# An antibody Fv against arsenate reductase

The target was arsenate reductase (glutaredoxin) from Elizabethkingia sp. JS20170427COW: MKAQLLHNTRCSKSRAAVEYLDSKKVDFEIIHLLKEPLTLEELRAVVEKLKIKPSELIRKTDALFKDNFAGQNLAEEDYLKIMQENPSLIQRPILVIEDQAEIGRPLENFDRIL

Our starting binder was this Fv: VH: EVQLVESGPGLVKPSETLSLTCTVSRFPVNSRFQTWIRQPPGKGLEWIGGISRNGDTFYSSWAKSRVTISVDTSKNQFSLKLSSVTAADTAVYYCARERERGFTGGGAIDLWGQGTLVTVSS VL: DIQMTQSPSSLSASVGDRVTITCQSIKSINRHFRGWYQQKPGKAPKLLIYEASKLESGVPSRFSGSGSGTDFTLTISSLQPEDFATYYCAGEDFDTPRTTFGQGTKVEIK

In silico complex, binder last:
């Protein structure tokens, strides 16, 4: 399976991730989270590969989250739906290789699955 | 059989709004990235813009100020509006679909409508 | 929006000839090359090659693609009468995900 880099192309960290993976000679394709938003099932699979809870993937410090969802008693499934509907709230970049994934914050975390 | 079919007026007056609809058959309009491309007579292909599964729009830099792309899921259609047209907007207009990602690579335009000529003339 | 420049703008060739068309972008678009397209007169474009080198289903094996970075090539190994068409490359700007087509290459038979 070819590696997949999930990122937001309007973010400077996305360019840094591409350069990092290129310097490591990784063969990968890019998934533009805003242009090509994940389905609920695709997002669930990413969270499972990350081995974290949906609530740990969402960007809780983002104004969109704070203004609309903070302070609510949300189940983990609710976090998935929020991120599916609002892809800008997904922490990125994320590298996915087969059954493994890593959040590239810092980018050196990608080395764990390379 | 999956299809995309463009429809709308073939003649539009200068300064008015060009309005086209793409009717999508045999797949949900909101399951893929949908796009509009045009081709002036005797010239090359020109990408106009597109709309994501979630309804977010993306436009070429020239289109940004004059174009609106929208979707109507109840009719399984997506639409193009191009305001303040001139003769330079005379073209064949195509609606099209991008390949689903995760198959062997996304982003290629794998399904095209037959195209519809729109002439801008007084 | 990136600039995609095709060469040549047009060419004449005989049936059986090897034909090479190039596409060049200002910036590296390694993972953002959106394919090679064939358009016959009066018809919609048709995808031939995606991801620089992968053949779309139903496309004859005489078509091949190659390239990376800023330079991409479409090759027809043995031109057939049905290959008369205009060929377009497409790329996507990494910084702003907007597609741009090359200006096209018209292939005519001598």

Every structure and outcome here was predicted by computer, and none came from an experiment. Numbering runs sequentially along each chain. Binder residues carry VH or VL, and unlabelled residues belong to the target.

Let's begin with the site. On a target loop, K35 lay against VH F33 and VH F58 and formed salt bridges with VH E98 and VL E92. Nearby, VH R53 and VH R101 paired with E42. Across the interface, VL F94 rested on H7, R15, V18 and I30, while VL R31 paired with D22 and VL D95 with R15.

Each step mutated the best design so far, which we'll call the reference.

## The charged edges

Step 1 introduced VH R53L, VL R31G and VL D95W, and what we saw was far looser predicted binding. The old side chains had formed salt bridges with E42, D22 and R15, respectively, and none of their replacements carried a charge. That may explain the loss, though the variant could not be placed reliably on the target.

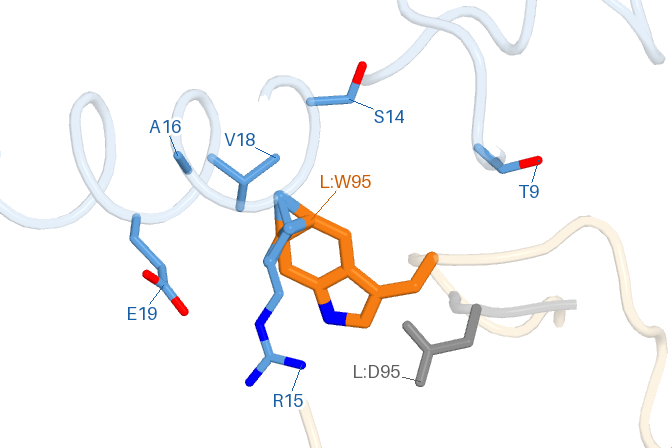
VL D95W near S14, R15 and V18, with the old side chain gray, the new one orange and target residues blue. These views use one predicted model apiece and draw its polar contacts as dashes; the description keeps to bonds found in a majority of the models.

With VH D56W, VH R101H and VL R31Y engineered in at step 2, the target was predicted to find the Fv a looser partner. The tryptophan reached L34, P87 and S88, where aspartate had only grazed L34. But the histidine lost the E42 salt bridge, the tyrosine lost the one to D22, and both gave up hydrogen bonds to the target backbone. Extra packing apparently could not compensate.

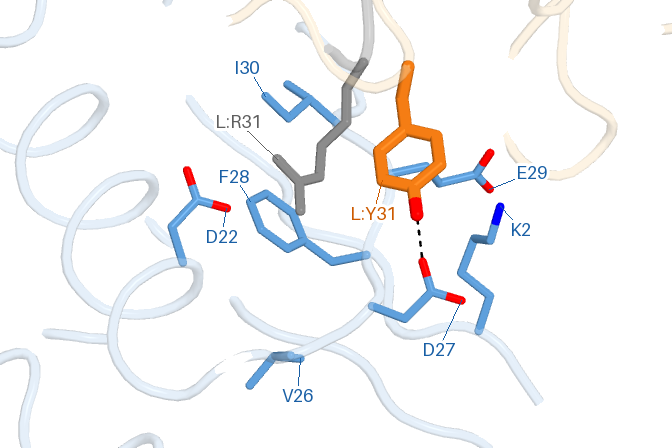
VL R31Y beside target D22, F28, E29 and I30.

In step 3, VH S52G, VH R101N and VL R31M sharply reduced modelled binding. The serine had touched K35, and the same arginines again became neutral. No dependable pose emerged, so blaming their salt bridges is an inference.

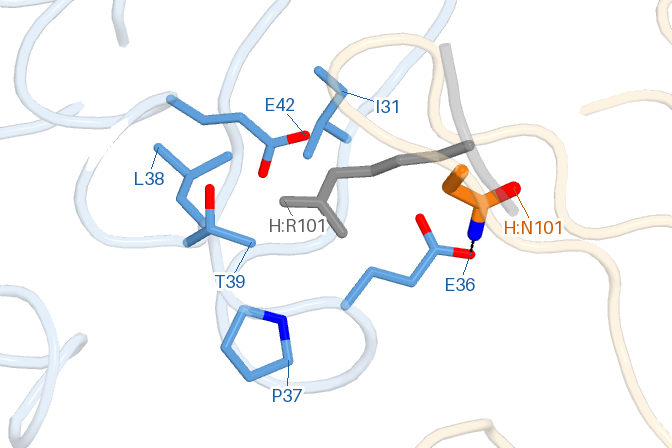
VH R101N with target I31, E36, P37 and E42.

Step 4 brought in VH F58L, VH R101E, VH T104E and VL D95F, and predicted binding became far looser. There was no trustworthy complex to inspect. Plausibly, the new glutamates repelled E36, E42 and E29, while the other mutations removed a ring from L34 and K35 and a countercharge from R15. The starting design remained our reference.

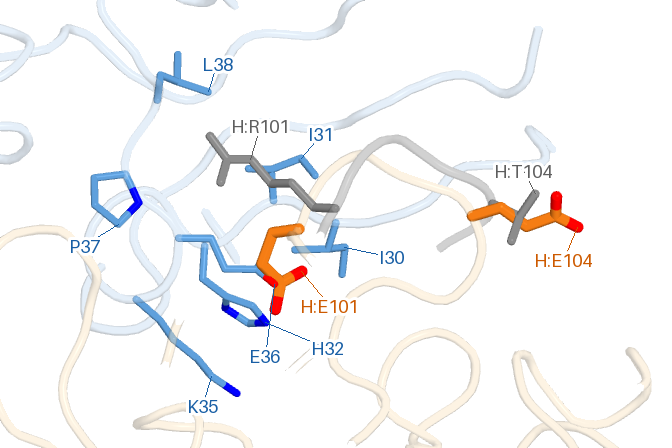
VH R101E and VH T104E laid onto the reference pose, near target I31, K35, E36 and P37.

## Around the L34 to P37 loop

Given VH D56Y, VH E98P and VH E100L in step 5, the Fv was predicted to be a tighter partner. Tyrosine packed against L34, which aspartate had scarcely reached, and a ring suits that hydrophobic side chain. Proline gave up the K35 salt bridge but also removed a negative charge near E36. Leucine brushed E36 from a position that had lacked steady contact. No single mutation could take the credit, and all three entered the new reference.

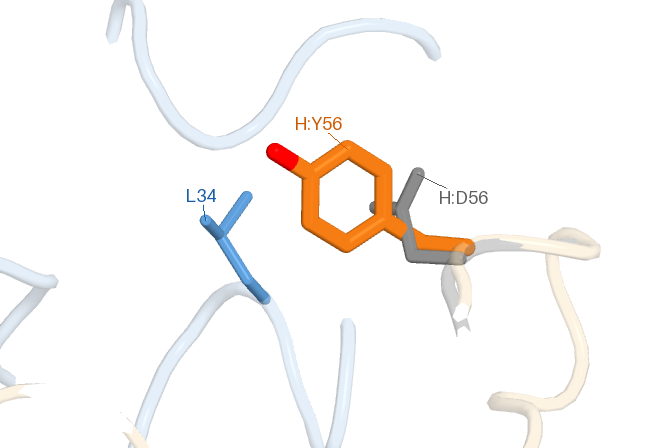
VH D56Y next to target L34.

In that binder, step 6's VH N54D, VH R101K, VL K27R and VL R31N greatly reduced computed binding. In the reference, these positions had respectively touched P37, paired with E42, sat near the like-charged R15 and paired with D22. The variant had no convincing pose. Losing the partner for D22 may have mattered, and keeping a positive charge at VH 101 did not rescue the combination.

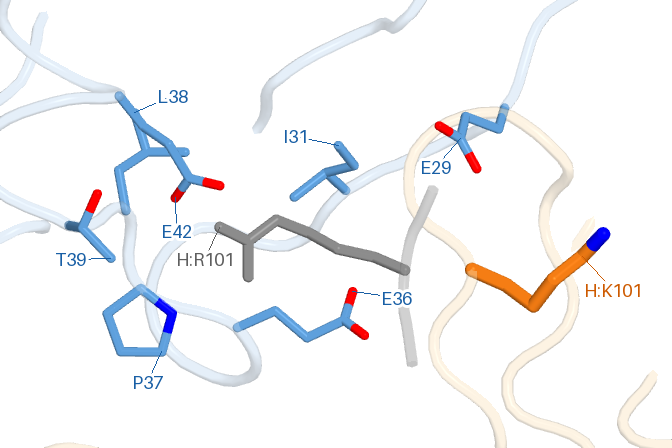
VH R101K superimposed on the reference pose, with target I31, E36 and E42.

When step 7 introduced VH N54S, VH G107T and VL R31F, we saw much looser predicted binding. Serine still touched P37, and VH 107 made no lasting contact either way. Phenylalanine lay against D22 but could not replace the salt bridge, which seems the likeliest cost. VL H32 also lost its hydrogen bond to the F28 backbone, and VL P97 its packing on target H32.

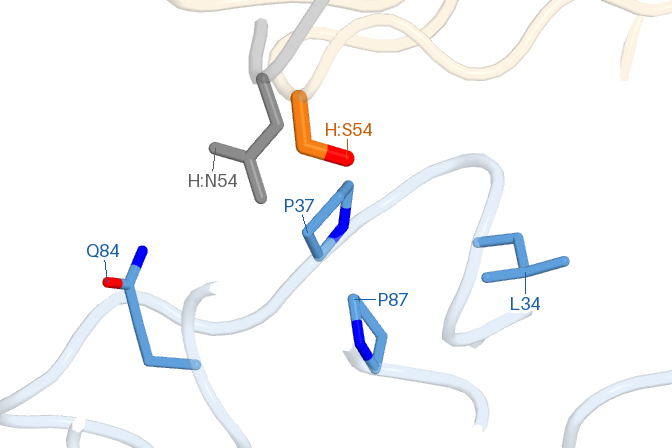
VH N54S among target L34, P37, Q84 and P87.

Step 8 built in VH S52V, VH N54Y, VL R31K and VL D95E, making a far looser partner in the prediction. No reliable pose was found. The larger VH residues may have crowded K35 and P37, where small ones had fitted. The VL mutations preserved the charges facing D22 and R15 but changed their geometry, another possible cost.

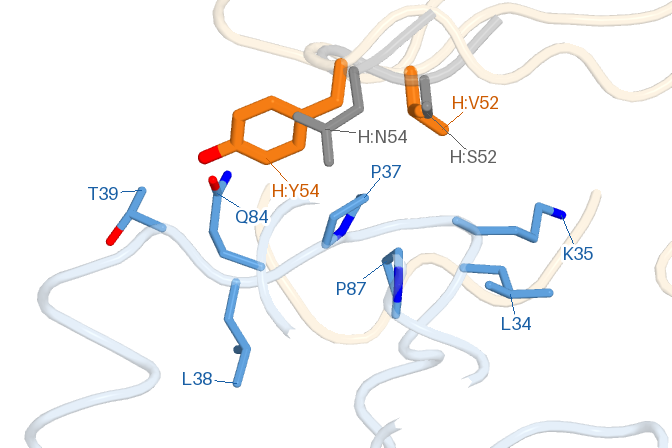
VH N54Y and VH S52V near target L34, K35, P37 and Q84.

## The I30 strand and the acidic patch at E42

At step 9, VH F33L, VL F33E and VL E51P cut predicted binding severely. The phenylalanines had packed on K35 and I30, respectively, while VL E51 had only skimmed K2. Putting a carboxylate beside hydrophobic I30 could be costly, and proline could distort its loop, but without a credible pose these remained guesses.

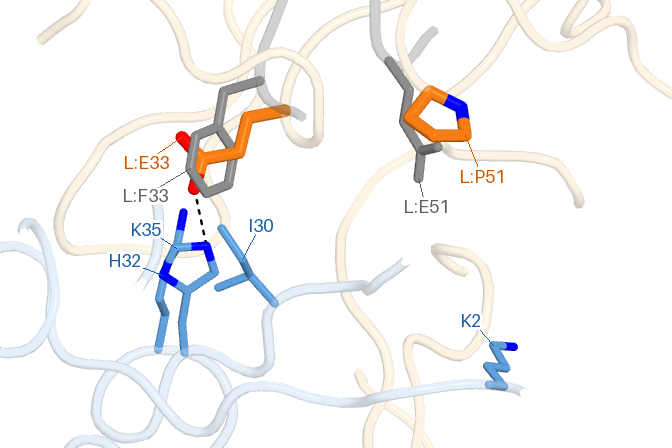
VL F33E and VL E51P with target K2, I30, H32 and K35.

Step 10 introduced VH P98E, VH G102K, VL N30S and VL F94L, and what we saw was tighter modelled binding. Glutamate restored the K35 salt bridge. Glycine at VH 102 had offered only a backbone hydrogen bond to E29. Lysine instead paired with E42, packed on I31 and hydrogen-bonded to the backbone of E36 and P37, while its own backbone bonded to Q4 and E36.

A long, positive side chain suits such an acidic patch. Since both VL positions kept their contacts, the VH pair probably drove the gain, although neither was tested alone. This became the reference.

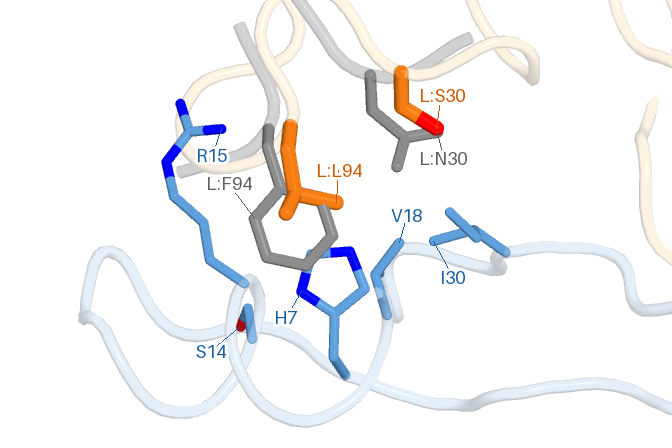
VL F94L and VL N30S facing target H7, S14, R15, V18 and I30.

With VH F103S, VH T104S and VH G105D added in step 11, the target was expected to find the Fv a tighter partner. The contacts did not explain why. VH 103 stopped packing on E42, VH 104 still had no steady contact, and VH 105 kept its backbone hydrogen bond to K2. VH R101 and VH K102 even shed some contact with E36. All three mutations were carried into the reference.

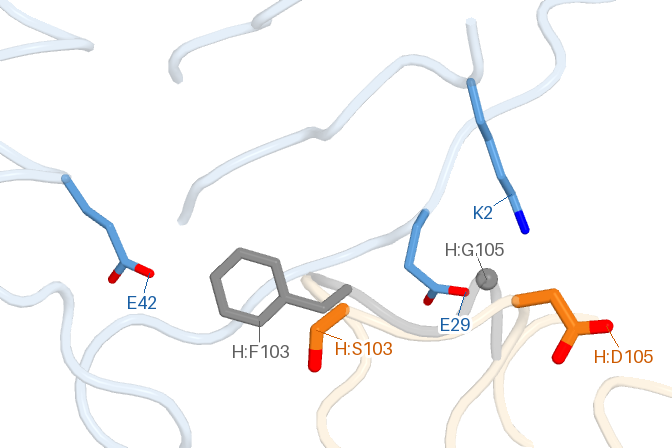
VH G105D and VH F103S with target K2, E29 and E42.

In step 12, VH R101A, VL H32R and VL L94I strongly reduced predicted binding. VH R101 had by now paired with E29, and alanine kept the packing and backbone bond but lost that salt bridge. VL R32 traded packing on F28 and I30, and a hydrogen bond to F28, for a bond to the I30 backbone. Isoleucine, branching closer to the backbone than leucine, touched V18 and I30 but left H7, S14 and R15. New contacts from VL R31 to F28 and I30 evidently did not make up the difference.

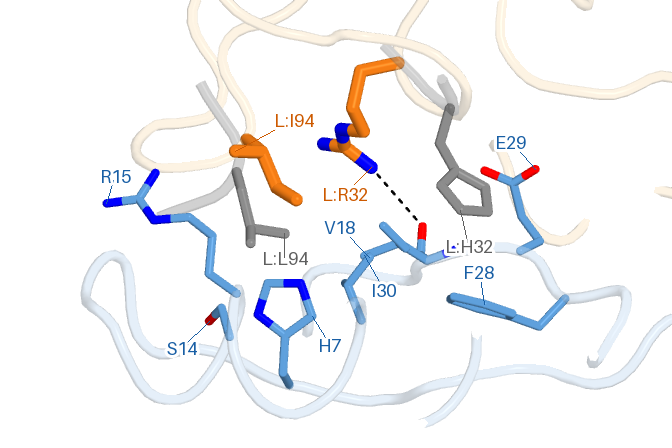
VL L94I and VL H32R near target H7, R15, V18, F28 and I30.

## The flanks at P87 and R10

Step 13 introduced VH Y56L, VH R99V and VH R101P, and computed binding was far looser. Tyrosine had spanned L34, P37 and P87 and hydrogen-bonded to the E85 backbone, whereas leucine reached only L34. Valine lost a faint touch on E36. Proline, with neither a charge nor a backbone NH, lost the E29 salt bridge and the backbone bond to E36. Both VH loops probably suffered.

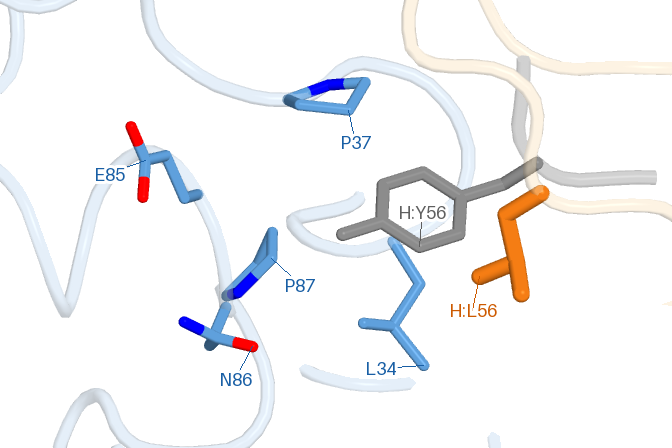
VH Y56L beside target L34, P37, E85 and P87.

Engineering in VH K102R, VL L94F and VL D95F at step 14 gave the target a much looser predicted partner. Arginine paired with E36 as well as E42 but lost lysine's contacts with Q4 and I31. VL F94 retained only I30, and VL F95 packed on R10, S14 and R15 without aspartate's backbone bond to target H32. The whole pose shifted. Earlier references had accommodated VL F94, so I would suspect the combination more than that ring alone.

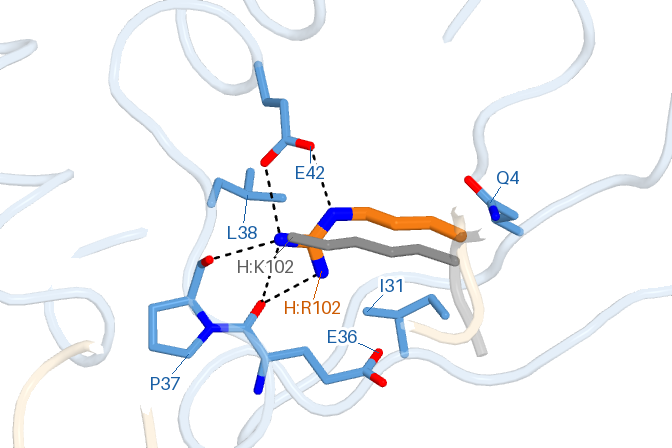
VH K102R among target Q4, I31, E36, P37 and E42.

In step 15, VH Y56Q, VL R31E and VL D95S greatly reduced modelled binding. Glutamine kept just a trace of tyrosine's contact with L34. Glutamate lost the D22 salt bridge and made no steady contact, as one might expect between acids. Serine only grazed T9 and R10, losing the backbone bond to target H32, and VH R101 also let go of E29. The reference stood.

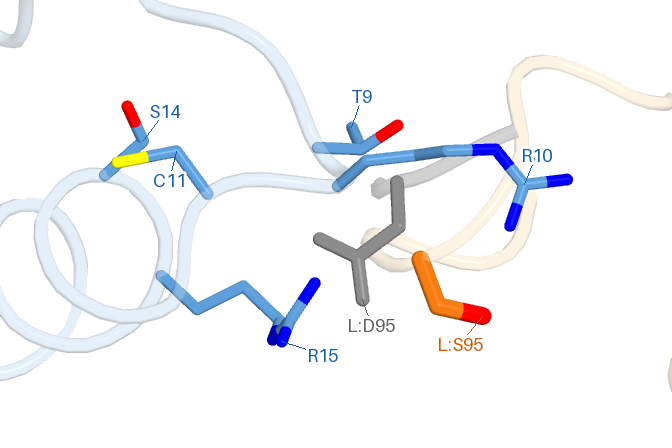
VL D95S near target T9, R10 and R15.

## What this target wants

The best design came from step 11 and was predicted to bind far better than the start. It carried VH D56Y, VH E100L, VH G102K, VH F103S, VH T104S, VH G105D, VL N30S and VL F94L, with VH E98 restored.

Here is its sequence: VH: EVQLVESGPGLVKPSETLSLTCTVSRFPVNSRFQTWIRQPPGKGLEWIGGISRNGYTFYSSWAKSRVTISVDTSKNQFSLKLSSVTAADTAVYYCARERLRKSSDGGAIDLWGQGTLVTVSS VL: DIQMTQSPSSLSASVGDRVTITCQSIKSISRHFRGWYQQKPGKAPKLLIYEASKLESGVPSRFSGSGSGTDFTLTISSLQPEDFATYYCAGEDLDTPRTTFGQGTKVEIK

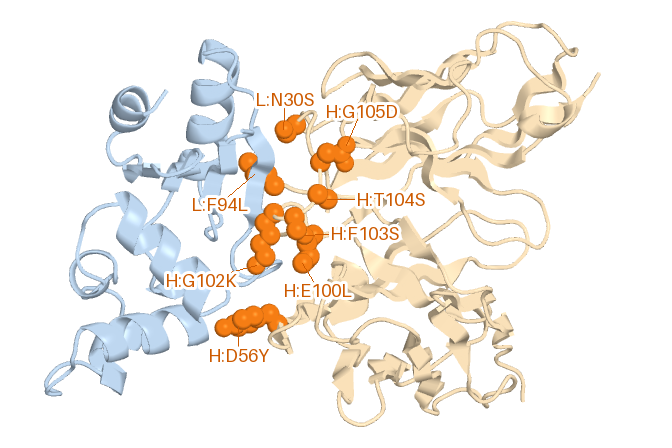
The whole final complex, with the target pale blue, the binder pale orange and side chains that differ from the start as orange spheres.

So what should you take away? Mutations always came in groups, so preferences at single positions are inferred. The predictions favored surrounding K35 with aromatic VH F33 and VH F58 and acidic VL E92 and VH E98, though one improvement came without that last acid. They favored tyrosine at VH 56 across L34, P37 and P87, small polar residues at VH 52 and VH 54, and VL H32, VL F33 and VL L94 around I30.

For the target's acids, they favored long, positive side chains: VL R31 at D22, VH R101 at E29 and VH K102 at E42. Near R10, they favored keeping aspartate at VL 95. Every combination that replaced one of these four fared worse, even when the charge was preserved. The predictions thus argued against disturbing them, against facing D22 or E42 with another acid, and against stripping the rings from around L34 and K35.